# Nanobody variants against ribosomal protein uL24

The target is large ribosomal subunit protein uL24.

Target sequence: MGKTRIKKGDLVQVITRVRGRRNADGTKTSDLGKQGKVLEVIAETDRVLVEGVNRIKRHTKARPGVEGGIVEREAPIHISNVQLVDPETKKPTRVGIRTEQVERDGRTKTNRIRVAKRSGKDI

Starting nanobody, numbered sequentially along the chain: EVQLVESGGGLVQPGRSLTLSCAASGFTFLLYDMGWYRQAPGKQRELVAAIESSTPKYADSVKGRFTISRDNAKNSIYLQMNSLRPEDTALYYCAAVGFFTGKEYWGQGTQVTVSS

A model of the two together, with the target as the first chain:
Amino acid sequence: MGKTRIKKGDLVQVITRVRGRRNADGTKTSDLGKQGKVLEVIAETDRVLVEGVNRIKRHTKARPGVEGGIVEREAPIHISNVQLVDPETKKPTRVGIRTEQVERDGRTKTNRIRVAKRSGKDI
Amino acid sequence: EVQLVESGGGLVQPGRSLTLSCAASGFTFLLYDMGWYRQAPGKQRELVAAIESSTPKYADSVKGRFTISRDNAKNSIYLQMNSLRPEDTALYYCAAVGFFTGKEYWGQGTQVTVSS
Repeated sequence: MGKTRIKKGDLVQVITRVRGRRNADGTKTSDLGKQGKVLEVIAETDRVLVEGVNRIKRHTKARPGVEGGIVEREAPIHISNVQLVDPETKKPTRVGIRTEQVERDGRTKTNRIRVAKRSGKDI
Repeated sequence: EVQLVESGGGLVQPGRSLTLSCAASGFTFLLYDMGWYRQAPGKQRELVAAIESSTPKYADSVKGRFTISRDNAKNSIYLQMNSLRPEDTALYYCAAVGFFTGKEYWGQGTQVTVSS
């Protein structure tokens, strides 16, 4: 699965329905199609935090001397809900790998570089 | 395994400064609100400063003298303590509270002693 190749800082798009919020007219908003940067990768559960995506309201505890209130914060989503965005086209793309040889510490080493298959550009 | 490791405490004269550090591991740092608490002998533990994502809050007794900061890249928080007073003498604890879970973690504490 190519999803384990998502890194902090990548641009991704939500490709499945995730939790939405209720609009003023009673309908629900979903994050489907939103793009955002990956704030964190949580490898233990195969989840990511994506800027602006899956924002959930929570009543904050008054424990730290902070007044109680409702705040929003990005909650983790499973990596299967997102796809890497091609930086050239700004559209979701599959990811390929290319290799190059580099000299490091007097040795030839193989670098693996992620490539957007849509544009052919390095990610 | 969750760890919160405080450092930077010590003995200082009134009016001087110290910087406390807390290094966190074993949990996803961005999902936790962080804070500093202190406990003097015979007193209850009290909040000193807290920081959720980037918004600090302070106890009235330390406003203008202490500054909390958060470095998500280093999974750390810091407490810059300026103009220290004898009443700031306490064991200072780092604490983490999960934003979504309410789970609490506490460090072992670092002693700050302000005395001539």

None of these binders has been made or tested, and every structure and outcome is a computed prediction.

## The three loops and the target's strands

What follows from changing the binder's L to D at position 31, Y to F at position 32 and F to Y at position 99?

Predicted binding is reduced, and the candidate has no reliable pose. In the start, which remains the incumbent, L31 of CDR1 rests on target L49 and P76, F99 of CDR3 lies against target R58, V71 and R73, and Y32 makes no stable contact. A carboxylate probably suits the nonpolar L49 patch poorly.

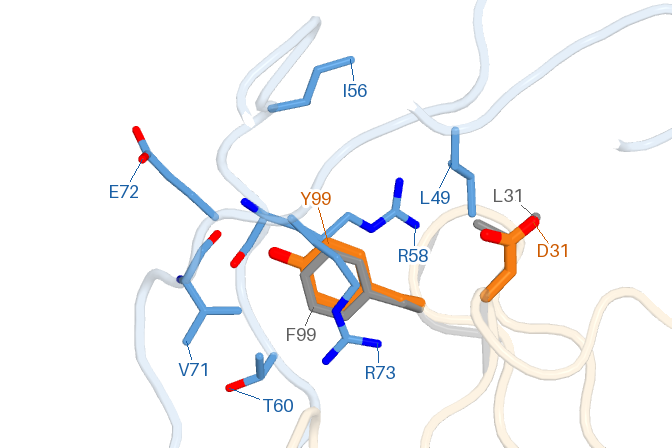
F to Y at position 99 and L to D at position 31 are overlaid on the earlier pose, with old side chains gray, new ones orange and target residues, including L49, R58 and V71, blue. Dashes in these pictures mark polar contacts in a single prediction; the text follows the consensus of the predictions, so the two can differ.

How does the binder fare with L to R at position 30, S to G at position 53 and F to I at position 99?

The set is expected to hurt. Binder L30 normally meets target L39, E40 and L49, while S53 grazes target R73. Arginine could pair with E40 but would bring charge beside the leucines; the new pose is too uncertain to tell.

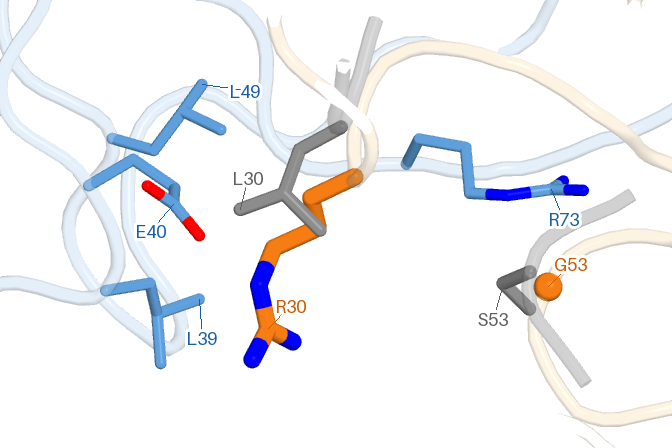
L to R at position 30 and S to G at position 53 appear with target L39, E40, L49 and R73.

What about E to K at position 52 with K to F at position 57?

This CDR2 pair is computed to be unfavorable, with no dependable placement. The incumbent's E52 skims target V71 and R73, and its K57 leans on target V66. A lysine near R73 may be repelled.

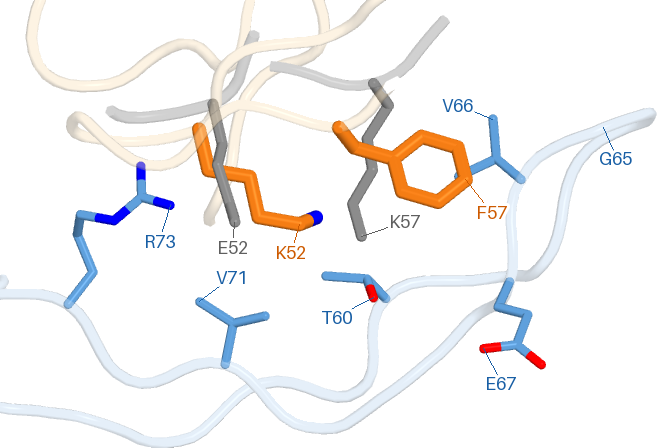
E to K at position 52 and K to F at position 57 appear with target V66, V71 and R73.

What comes of L to M at position 30 with F to I at position 99?

The pair is predicted to be harmful, and its contacts are unresolved. Both side chains stay hydrophobic, so shape may matter: isoleucine lacks the flat ring that F99 lays along the target arginines.

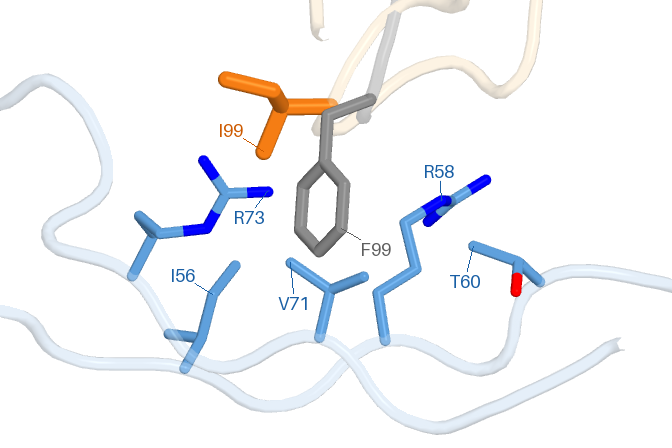
F to I at position 99 is shown with target R58, V71 and R73.

And L to Y at position 30, F to L at position 99 and T to E at position 101?

Predicted binding is reduced, and no clear pose emerges. Binder T101 has no regular partner, so suspicion falls on disturbed packing at positions 30 and 99, though neither is isolated.

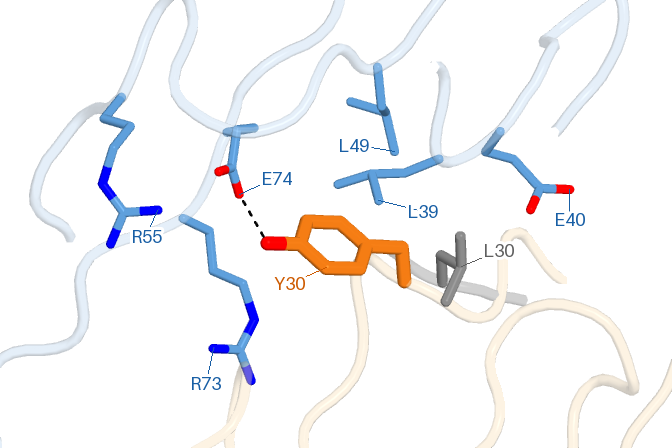
L to Y at position 30 is shown with target L39, E40 and L49.

Within CDR3, what do G to K at position 98 and E to V at position 104 do?

They are expected to hurt. Neither original residue steadily touches the target, and the candidate cannot be placed reliably, so contacts offer no explanation.

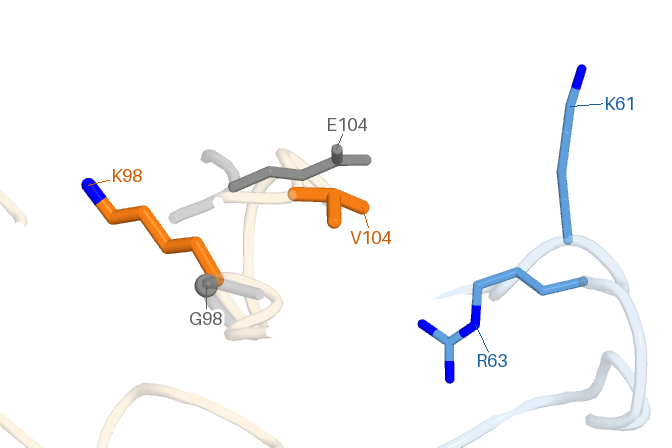
G to K at position 98 and E to V at position 104 appear with target K61 and R63.

How do F to W at position 99 and T to Q at position 101 compare with the incumbent?

They are computed to be unfavorable, leaving the pose uncertain. Tryptophan is still aromatic but may be too bulky for the space beside target R58, V71 and R73.

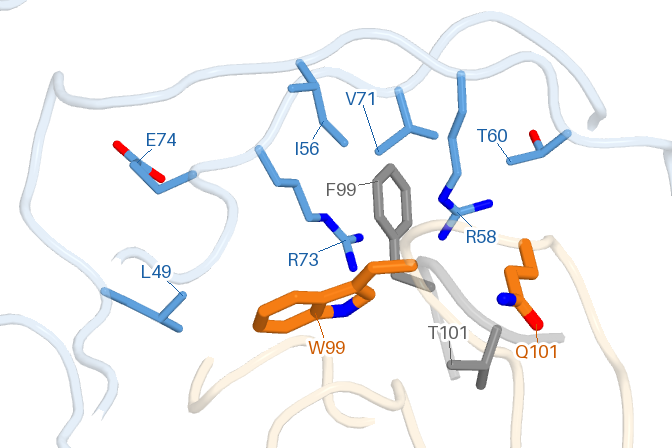
F to W at position 99 and T to Q at position 101 appear with target R58, V71 and R73.

What happens with T to S at position 28, L to D at position 30 and F to H at position 99?

The combination is predicted to be harmful and yields no trustworthy pose. Binder T28 sits against target I42. Each change makes a packing residue more polar, and aspartate might also repel target E40.

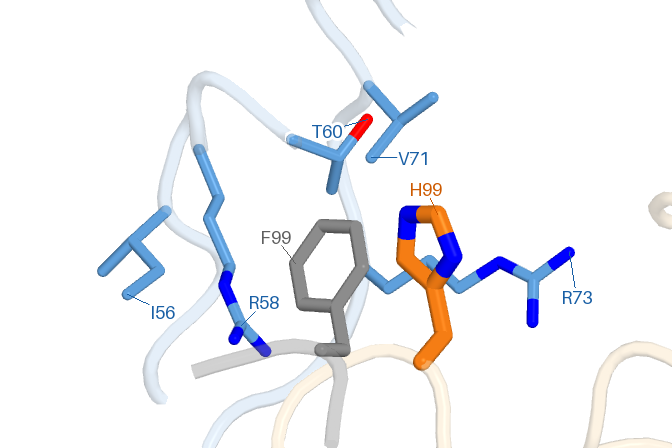
F to H at position 99 is shown with target R58, V71 and R73.

What of T to I at position 28 with E to A at position 104?

Predicted binding is reduced, so the start is still the incumbent. Isoleucine seems compatible with target I42, and binder E104 has no lasting contact. Without a credible pose, the loss is unexplained.

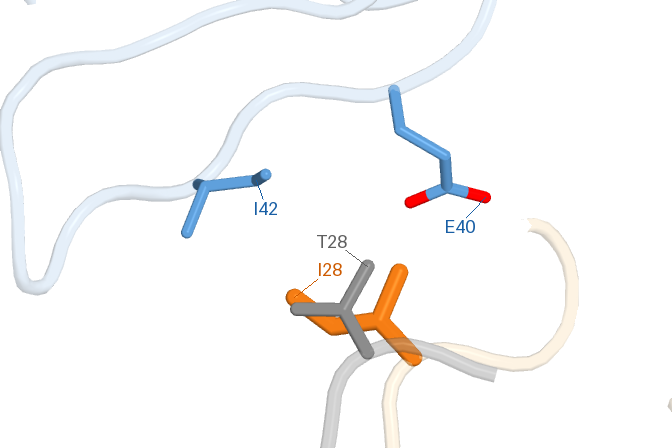
T to I at position 28 is shown with target E40 and I42.

## CDR1 and CDR2 along the target's strands and loops

What results from D to N at position 33, S to E at position 54 and K to R at position 57?

Predicted binding is improved, and this candidate becomes the incumbent. Position 33 gives up its salt bridge to target R73, and E54 finds no steady partner. Where K57 leaned on target V66, R57 hydrogen-bonds to the backbone of target G68 and lies against G69.

Elsewhere, binder L30 gains a backbone hydrogen bond to target R73, E52 reaches target T60, and S53 bonds to the backbone of target E72. This broader fit may outweigh the lost salt bridge, but no single change can be credited.

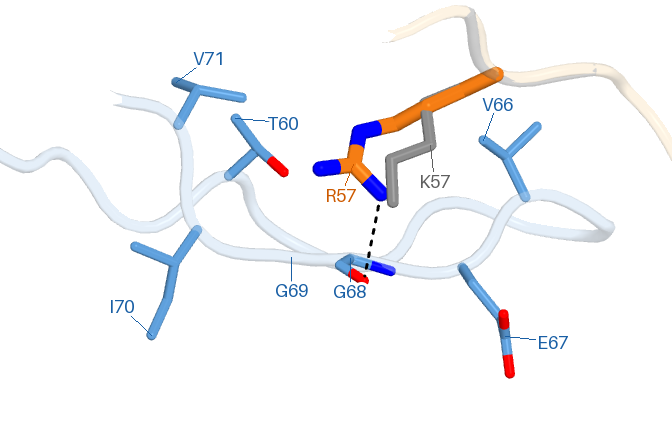
K to R at position 57 appears with target V66, G68 and G69, the old binder overlaid on the new pose.

How does this incumbent respond to S to L at position 53, A to S at position 59 and F to Y at position 100?

The set is expected to hurt badly, and its placement is unclear. Leucine lacks the hydroxyl with which S53 can bond to target E72, while tyrosine adds one where F100 covers nonpolar target I56, A75 and P76. Either could matter; binder A59 only brushes target G65 and V66.

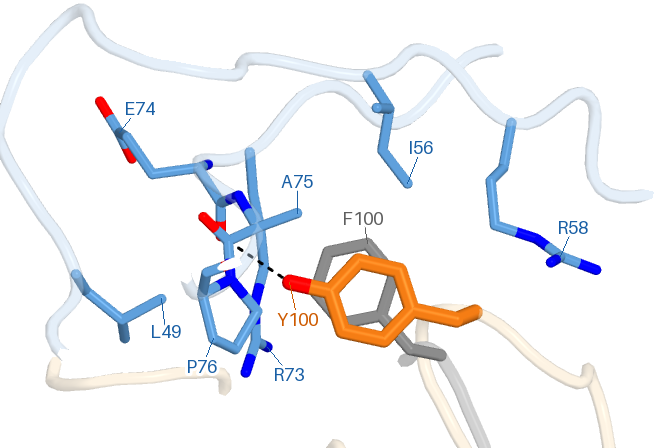
F to Y at position 100 is shown with target I56, A75 and P76.

What about L to Y at positions 30 and 31, with A to N at position 59?

Predicted binding is sharply reduced, with no convincing pose. Both binder leucines fit against target L49, where larger rings may crowd each other.

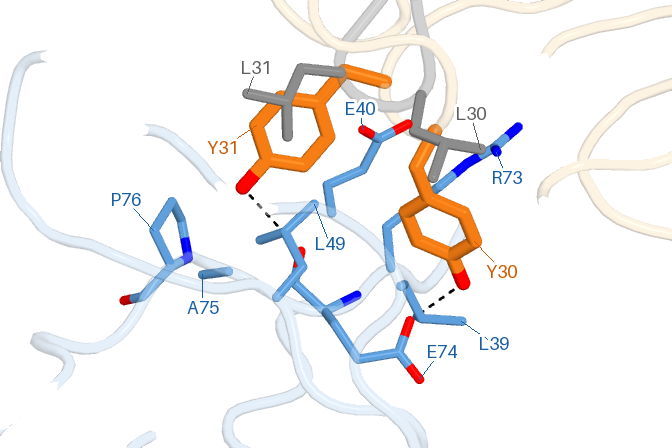
L to Y at positions 30 and 31 is shown with target L39, L49 and P76.

What does T to Y at position 28 do alone?

It is predicted to be helpful and is carried forward. The incumbent's threonine only grazes target E40 and I42, whereas tyrosine lies against both and against E44, to which it also hydrogen-bonds. Its longer reach and polar tip seem to suit this partly acidic, partly nonpolar patch. Binder Y37 also gains a hydrogen bond to target R63, although the like-charged binder R57 now sits near that arginine.

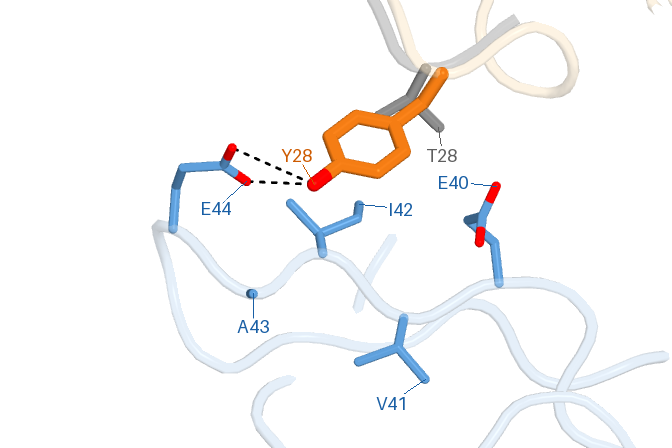
T to Y at position 28 is shown with target E40, I42 and E44.

What follows from N to D at position 33, E to D at position 52 and R to K at position 57?

They are computed to be strongly unfavorable, and the pose becomes unreliable. In the incumbent, N33 has no stable contact, E52 lies on target T60 and V71, and R57 bonds to the backbone of target E67. Shorter side chains at 52 and 57 may not reach those partners.

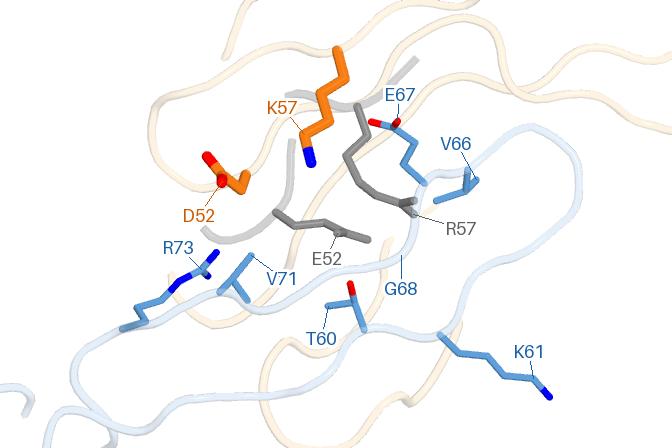
R to K at position 57 and E to D at position 52 appear with target T60, E67 and V71.

## CDR3 and its neighboring loops

What is the effect of E to I at position 104?

Predicted binding is greatly reduced. Neither residue holds a target contact, yet binder F100 loses its packing against target R73 and E74. E104 may support the shape of CDR3, which would fit both earlier candidates that replace it.

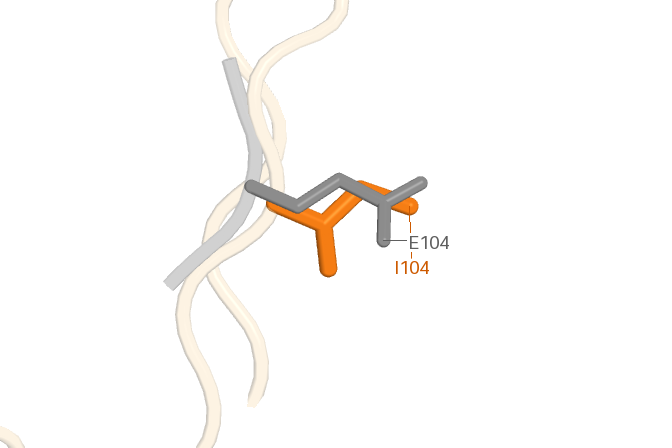
E to I at position 104 is shown with no target residue close enough to draw.

And Y to T at position 28 with S to F at position 53?

The pair is predicted to be very harmful, without a settled pose. It removes the ring that reaches target E44 and the serine that bonds to target E72, and both losses plausibly contribute.

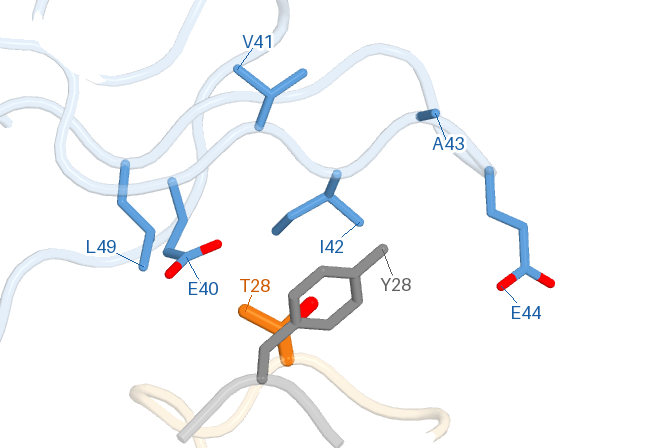
Y to T at position 28 is shown with target E40, I42 and E44.

How does E to M at position 52 fare?

It is expected to hurt. Methionine rests on target T60 and V71 just as glutamate does, so those contacts do not explain the result. The negative charge may be useful on this arginine-rich surface.

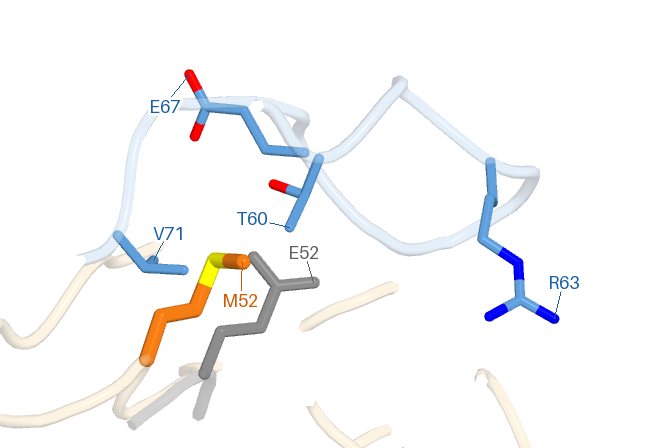
E to M at position 52 is shown with target T60, R63 and V71.

What comes of F to Q at position 100?

The change is computed to be highly unfavorable. Glutamine keeps target I56 and A75 and gains a backbone hydrogen bond to R58, but loses R73, E74 and P76. Binder E52 also leaves target T60. New hydrogen bonds from binder Y32 and N33 to target R73 apparently cannot replace the ring's broad packing.

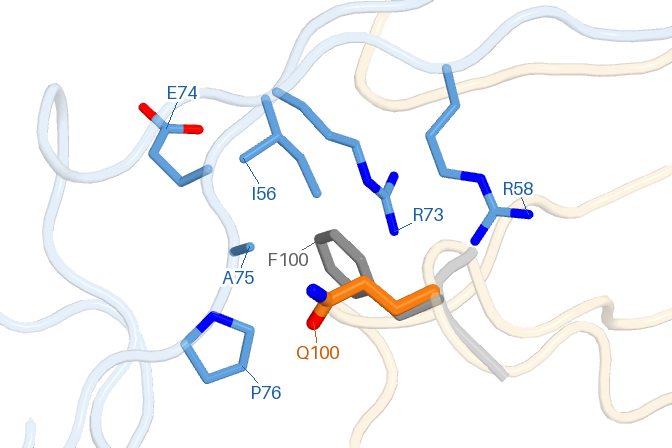
F to Q at position 100 is shown with target I56, R73, A75 and P76.

What do T to V at position 55 and Y to E at position 58 bring?

Predicted binding is improved, and both are kept. Valine nestles against target V71, which threonine only skims, plausibly because a methyl suits that surface better than a hydroxyl. Position 58 stays in marginal contact with target G65. Binder E54 gains a salt bridge to target R73, and R57 shifts its hydrogen bond from the backbone of target E67 to that of G68. The two changes' contributions cannot be separated.

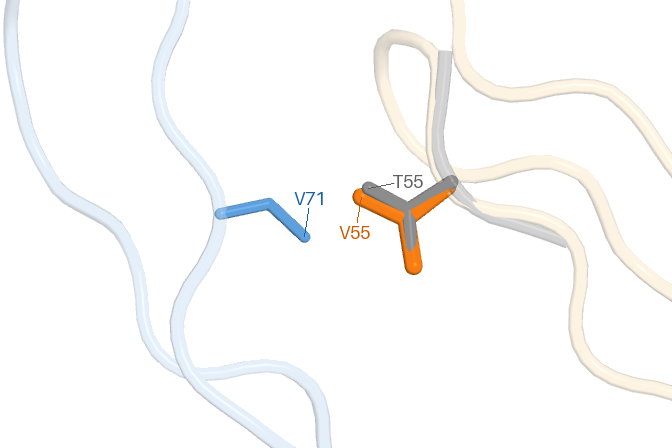
T to V at position 55 is shown with target V71.

## The whole interface

That candidate is the overall best, with predicted binding greatly improved over the start. It carries Y28, N33, E54, V55, R57 and E58.

Final sequence: EVQLVESGGGLVQPGRSLTLSCAASGFYFLLYNMGWYRQAPGKQRELVAAIESEVPREADSVKGRFTISRDNAKNSIYLQMNSLRPEDTALYYCAAVGFFTGKEYWGQGTQVTVSS

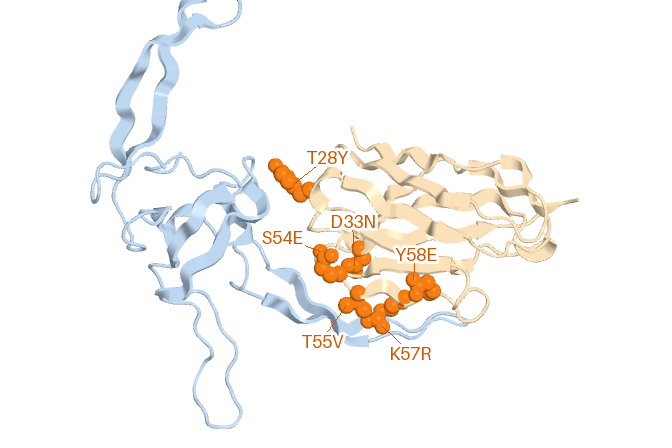
The final complex shows the target in pale blue, the binder in pale orange and side chains that differ from the start as orange spheres.

The predictions favor a hydrophobic center: binder L30 and L31 around target L49, F99 along target R58, V71 and R73, and F100 over target I56 and A75. Beside it, they favor tyrosine at position 28, reaching target E44.

In CDR2, the favored arrangement has glutamates at 52 and 54 paired with target R63 and R73, valine at 55 on target V71, and S53 and R57 bonding to the target backbone. Framework L47 and D60 add contacts with the target loop from R63 to V66.

Single changes argue against glutamine at 100, methionine at 52 and isoleucine at 104, even though 104 makes no steady contact. With less certainty, because the changes come in groups, the predictions also disfavor bulk at 53 and replacing L30, L31 or F99.